# Fitting a minibinder to Rpo4

Our target is the DNA-directed RNA polymerase subunit Rpo4, from a Thermoproteota archaeon: MEEVKGSRRPISLPEAKEILDRVWSTREEEDLEITQRSIRDYVRRFSKINADKARKLVKFLVEEVGISEKHAIQLVNIVPLTRDEIRVFLFKDYPLLTGEKYDEILRALKAAIEAS

We start from this 83-residue minibinder: QSLFDFLKEQLPSWDDEVIDVVVNIAENRGVAYGIVAKAGGDEEAFEEFLEELVNVVLPEASEEKKEEFKEMLKEQVEYEINN

Modelled complex:
Amino acid sequence: MEEVKGSRRPISLPEAKEILDRVWSTREEEDLEITQRSIRDYVRRFSKINADKARKLVKFLVEEVGISEKHAIQLVNIVPLTRDEIRVFLFKDYPLLTGEKYDEILRALKAAIEAS
Amino acid sequence: QSLFDFLKEQLPSWDDEVIDVVVNIAENRGVAYGIVAKAGGDEEAFEEFLEELVNVVLPEASEEKKEEFKEMLKEQVEYEINN
Repeated sequence: MEEVKGSRRPISLPEAKEILDRVWSTREEEDLEITQRSIRDYVRRFSKINADKARKLVKFLVEEVGISEKHAIQLVNIVPLTRDEIRVFLFKDYPLLTGEKYDEILRALKAAIEAS
Repeated sequence: QSLFDFLKEQLPSWDDEVIDVVVNIAENRGVAYGIVAKAGGDEEAFEEFLEELVNVVLPEASEEKKEEFKEMLKEQVEYEINN
């Protein structure tokens, strides 16, 4: 099955936060609907790094590590902080990824969360 | 019916851009939880994620519509994991 109608490239949670903050930037807190507040707060709770850093991290993972944008966005959204957690997401499609590459991914994720 | 079209029906006053953001969040997080569950991990966490998310996105919807949302998301997640 192809992508859902209204097809879109995947976005990271930090990018989702950026979009919602922009779209609702002129609204007073009391003017937001219950549902609007609910999703904004959800995204803020789970967005672990800022959007600029998220975009740079996705680019690094794709260009330097060599994983797909889809997998890079999964890692940015979850920010797994151990090799074993990272492997859960990558091993099926990247069975030959070296320990050095896993360490590189881990260092990048840790650096991104600390700078946030 | 796609999750996008479903949410447009449930949230008709929302901009398409915001609906798209919500769909992206649901699918990306859903796939992550689904991958962990299939790897022999925490299947309960996947169900908890679905329940939390539906109450975030559609807090005032009927139980029937909440179940419909969760079912559609499960189907999309399974499709994405397998394709």

The site is mostly helical. The binder lays helix 2 across a hydrophobic stretch of the target that includes Ile11, Leu13, Ala16 and Leu20, then reaches on to Ile78 and Phe89. The loop before that helix meets target Thr35 and Ile39, while binder helix 3 rests against target Tyr42. All structures and binding effects here are computed, and it would take experiments to confirm them.

We compare each mutant with the reference, meaning the best design so far.

## The loop and helix 2

We begin with W14F, and predicted affinity is higher. In the binder's loop, Trp14 hydrogen-bonds to target Glu33 and lies against Thr35, Gln36 and Ile39. Phenylalanine gives up the hydrogen bond, keeps the other contacts and adds target Trp24, which suggests that the fit of the ring matters more than the bond. This mutant becomes the reference.

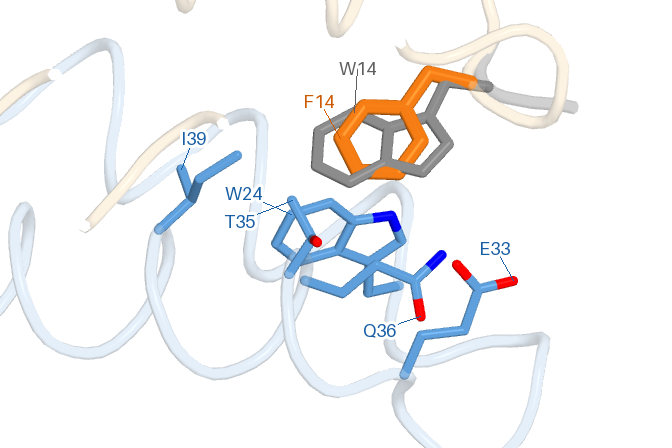
W14F, with the old side chain in gray, the new one in orange, and target Trp24, Glu33, Thr35, Gln36 and Ile39 in blue. Dashes in these pictures mark polar contacts in a single prediction; some don't hold up in repeat predictions, and the text doesn't count them.

With V21E and V36L together in helix 2, computed binding goes down sharply. Binder Val21 sits among target Ile11, Ala16, Ile19 and Leu20, and glutamate retains only Ile19 and Leu20. Leucine at 36 keeps target Phe89 and adds Glu85 and Val88. A charge in a hydrophobic patch is the likelier culprit, although we cannot separate the substitutions.

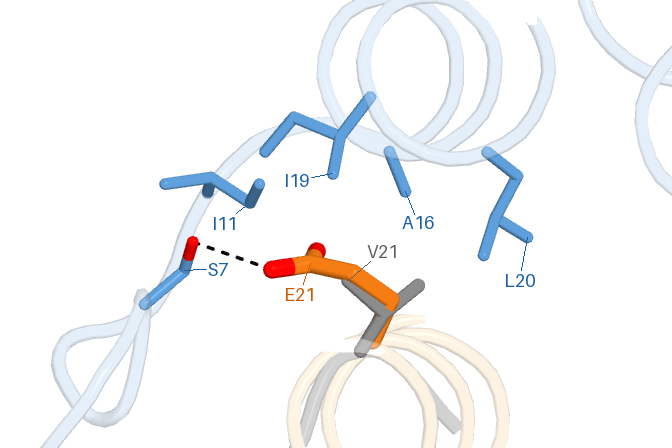
V21E among target Ile11, Ala16, Ile19 and Leu20.

N28Q leaves predicted affinity about the same. Binder Asn28 only grazes target Pro10, Ile73 and Asn77, and the longer amide adds just a light touch on Ile11. We keep the asparagine.

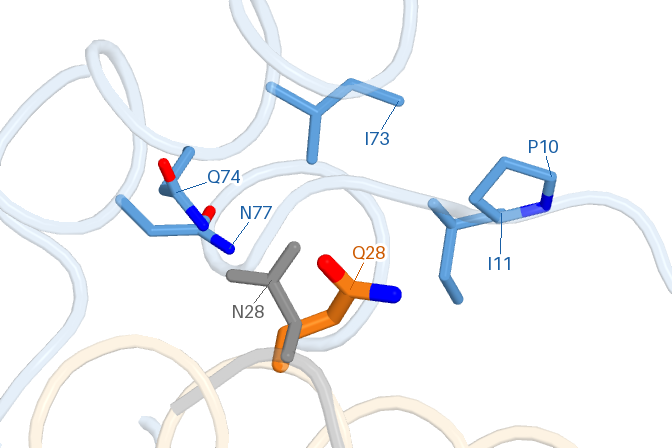
N28Q near target Pro10, Ile11, Ile73 and Asn77.

For A32N, predicted affinity is far lower. The binder's alanine nestles against target Ile78 and Phe89; asparagine gains a hydrogen bond to Gln74 but loses Ile78. Elsewhere on helix 2, Val21, Val22 and Ile35 also shed contacts, so the larger, polar residue may disturb how the helix sits.

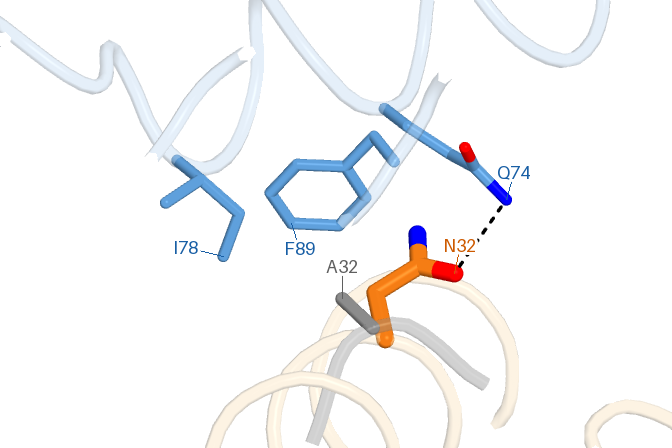
A32N beside target Gln74, Ile78 and Phe89.

Computed binding hardly moves with N24S, and the reference stands. Serine, like asparagine, touches target Ile11 and hydrogen-bonds to its backbone, apparently doing the same job.

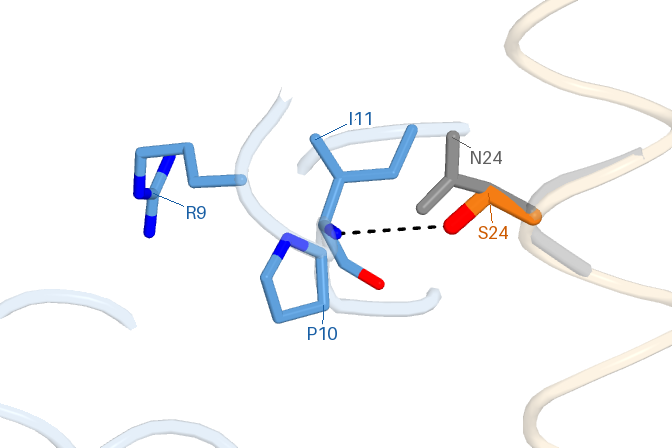
N24S alongside target Arg9, Pro10 and Ile11.

## Around target Thr35 and Ser38

Pair P59R with I81Y, and computed binding goes down. Binder Pro59, in a loop, rests on target Thr35, whereas arginine meets Ile34. In helix 4, position 81 keeps its backbone hydrogen bond to target Lys92 with either side chain. Losing proline's rigidity could be the cost, but this pair cannot establish that.

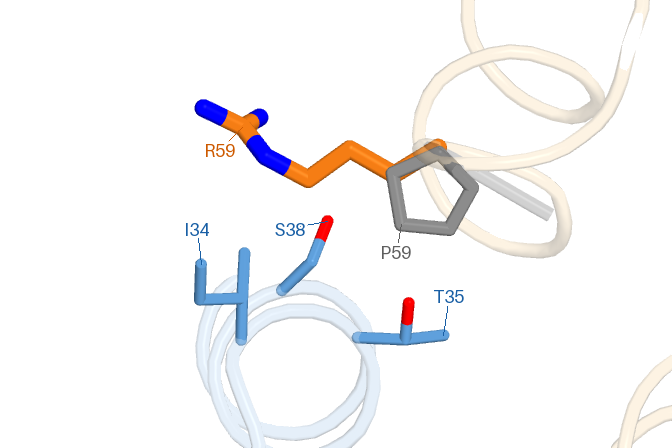
P59R near target Ile34, Thr35 and Ser38.

The mutant carrying E17D and V56T has roughly unchanged predicted affinity and is set aside. Shortening binder Glu17 removes its salt bridge to target Arg22 and its contact with Ile19. Threonine at 56, shaped much like valine, preserves the contacts with target Ser38, Ile39 and Tyr42. The salt bridge seems dispensable, unless the two effects cancel.

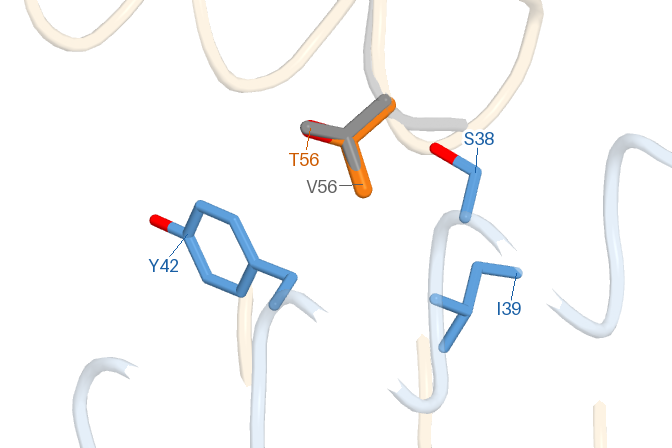
V56T against target Ser38, Ile39 and Tyr42.

Predicted affinity is lower with L11V. In the binder's loop, Leu11 just reaches target Thr35, and the shorter valine makes no lasting contact. So faint a contact hardly explains the loss.

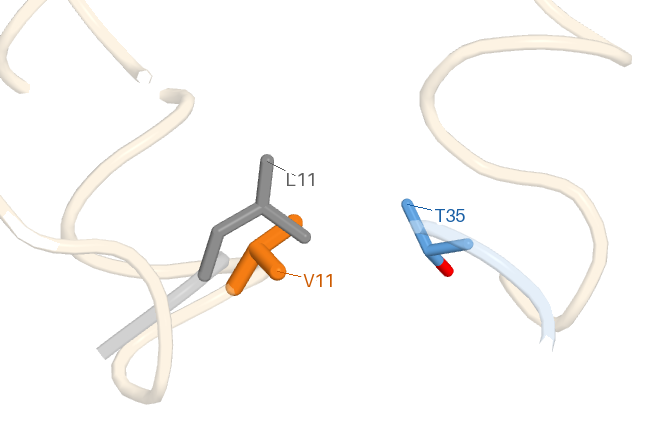
L11V near target Thr35.

S13T makes no clear difference to computed binding, so serine stays. Threonine turns a glancing contact with target Glu33 into a hydrogen bond, but binder Ser13 makes that same bond in several other mutants.

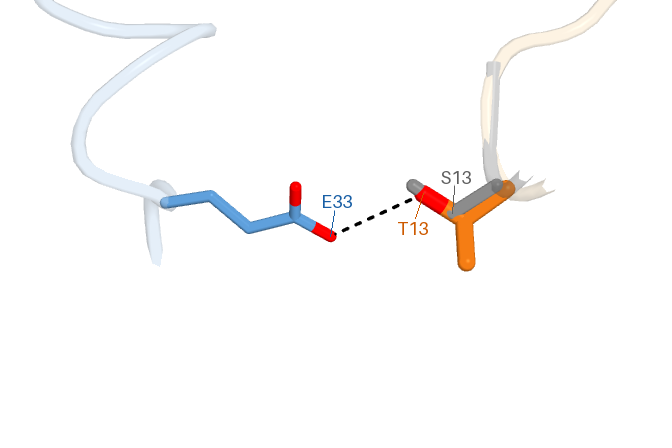
S13T beside target Glu33.

## The surfaces at target Leu20 and Tyr42

When we combine F4W and V21A, predicted affinity is lower. Tryptophan in helix 1 reaches target Lys5, where phenylalanine has no stable partner. Alanine at 21 keeps target Ala16 but loses Ile11, Ile19 and Leu20. Both mutants that replace binder Val21 thus thin out its packing and fare worse, though each carries another substitution.

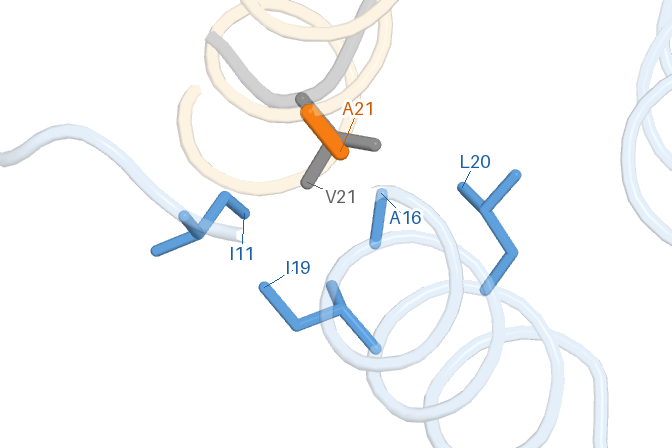
V21A among target Ile11, Ala16, Ile19 and Leu20.

Computed binding holds about level with V18L. Leucine keeps target Trp24 and trades Leu20 for Val23, while binder Glu17 and Val22 lose some packing. Either hydrophobic side chain seems acceptable, and the reference retains valine.

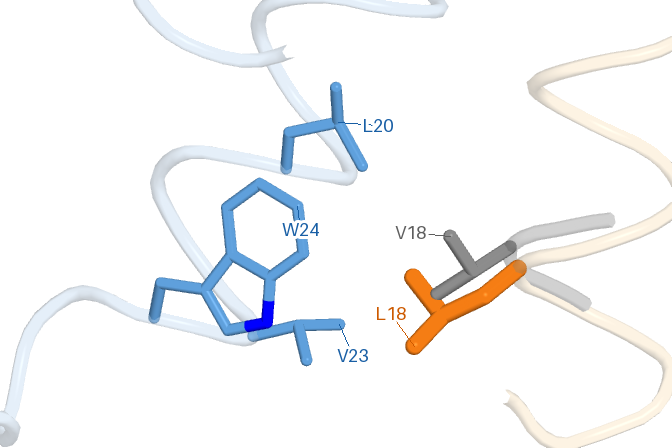
V18L against target Leu20, Val23 and Trp24.

With R29Q and V56A together, computed binding goes up. Glutamine at 29 keeps arginine's contact with target Leu13 and its packing and hydrogen bond with Tyr42, but loses Phe46. Alanine at 56 keeps target Tyr42 and the backbone hydrogen bond to Ser38, giving up valine's packing against Ser38 and Ile39.

Elsewhere, binder Tyr33 gains target Ile78 and binder Glu60 gains target Ile34, while some other contacts fade. Smaller side chains around target Tyr42 may let the binder settle differently, but neither substitution can take the credit alone. Both join Phe14 in the new reference.

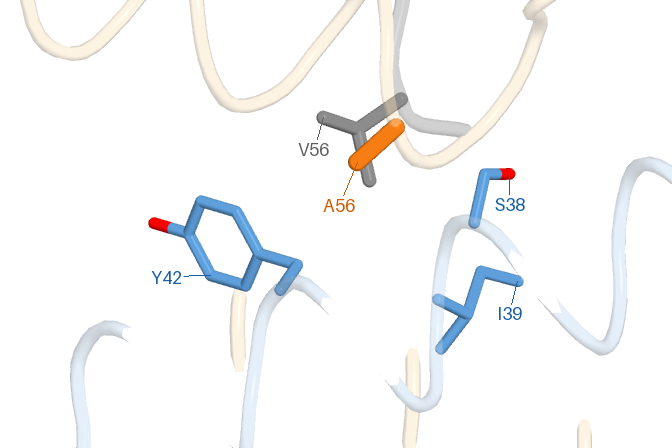
V56A against target Ser38, Ile39 and Tyr42.

## Helix 2 between target Ile11 and Ile78

On this reference, A32N gives lower predicted affinity. Binder Ala32 now touches target Gln74 and Ile78, and asparagine keeps both while adding Phe89. The extra contact does not help, perhaps because an amide must shed water to lie beside hydrophobic residues.

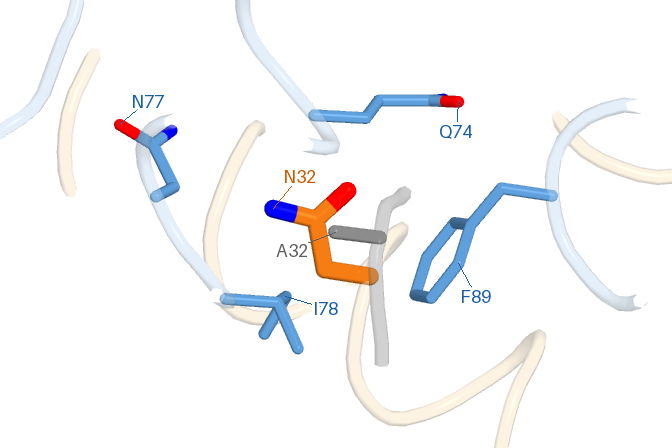
A32N with target Gln74, Asn77, Ile78 and Phe89.

Computed binding goes down for S13T plus N28D. The hydrogen bonds survive, from binder position 13 to target Glu33 and from position 28 to the backbone of target Ile11, so contacts offer no explanation. Since S13T alone is neutral on the earlier reference, suspicion falls on the new negative charge.

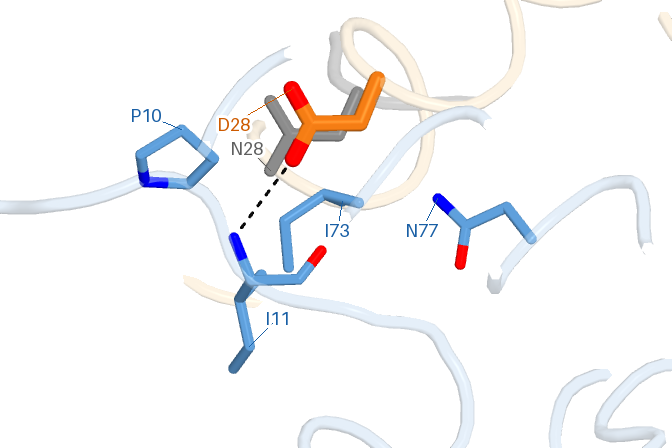
N28D near target Pro10, Ile11, Ile73 and Asn77.

N24W has a much lower predicted affinity. Tryptophan keeps asparagine's contact with target Ile11 and adds Arg8, but binder Gln29 loses its hydrogen bond to target Tyr42. The bulky ring may be nudging helix 2 out of position.

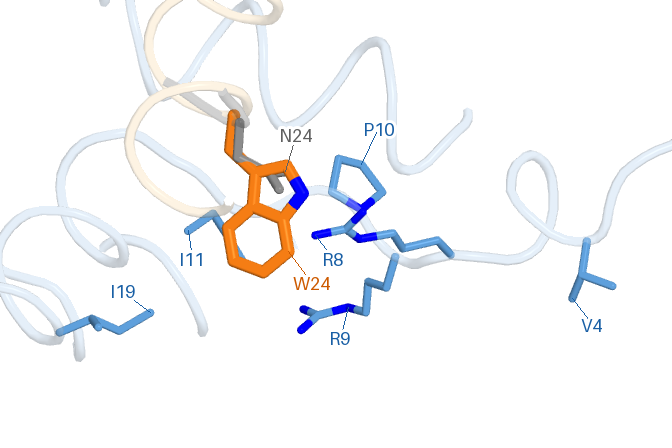
N24W alongside target Arg8, Arg9, Pro10 and Ile11.

At the same position, N24S leaves computed binding essentially unchanged. Serine and asparagine both touch target Ile11, consistent with a spot that accepts small polar residues. Asparagine stays.

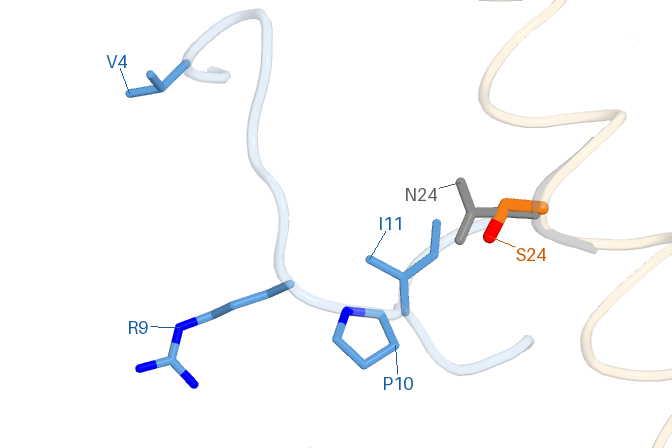
N24S alongside target Val4, Arg9, Pro10 and Ile11.

Put N28D and A32N together, and predicted affinity is lower. Aspartate at 28 loses the hydrogen bond to the backbone of target Ile11. Asparagine at 32 gains one to target Gln74 and also touches Phe89. Because A32N is unfavorable alone, we cannot tell how much the aspartate contributes.

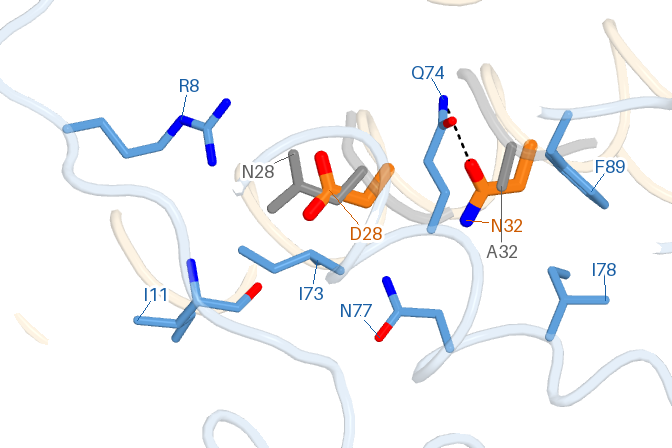
N28D and A32N with target Ile11, Ile73, Gln74, Asn77, Ile78 and Phe89.

## The whole interface

The best design overall carries W14F, R29Q and V56A. Its predicted affinity is far higher than that of the starting design, and its interface is modelled with confidence.

Here is its sequence: QSLFDFLKEQLPSFDDEVIDVVVNIAENQGVAYGIVAKAGGDEEAFEEFLEELVNAVLPEASEEKKEEFKEMLKEQVEYEINN

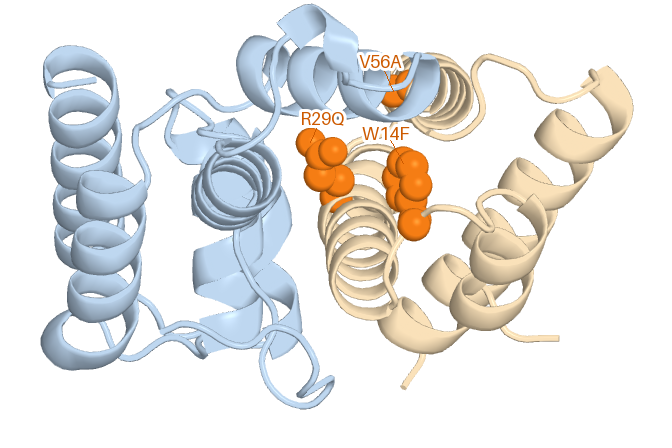
The final complex, with the target in pale blue, the binder in pale orange, and binder Phe14, Gln29 and Ala56 as orange spheres.

So what does Rpo4 want from a binder? The predictions favor a hydrophobic face on helix 2, with valine or leucine at 18 against target Trp24, valine at 21 against target Ala16, Ile19 and Leu20, and alanine at 32 beside target Ile78. Binder Ile25, Ile35 and Val36 extend that face, though none is tested alone. In the preceding loop, the preference is for leucine at 11 and phenylalanine at 14, both near target Thr35.

Around target Tyr42, the predictions favor glutamine at 29 paired with alanine at 56. Beside target Ile11, they favor a small polar residue at 24 and probably a neutral amide at 28. They argue against a bulky ring at 24, asparagine at 32 and, less certainly, a charged or shortened side chain at 21. A new hydrogen bond or extra contact is not enough by itself to raise predicted affinity.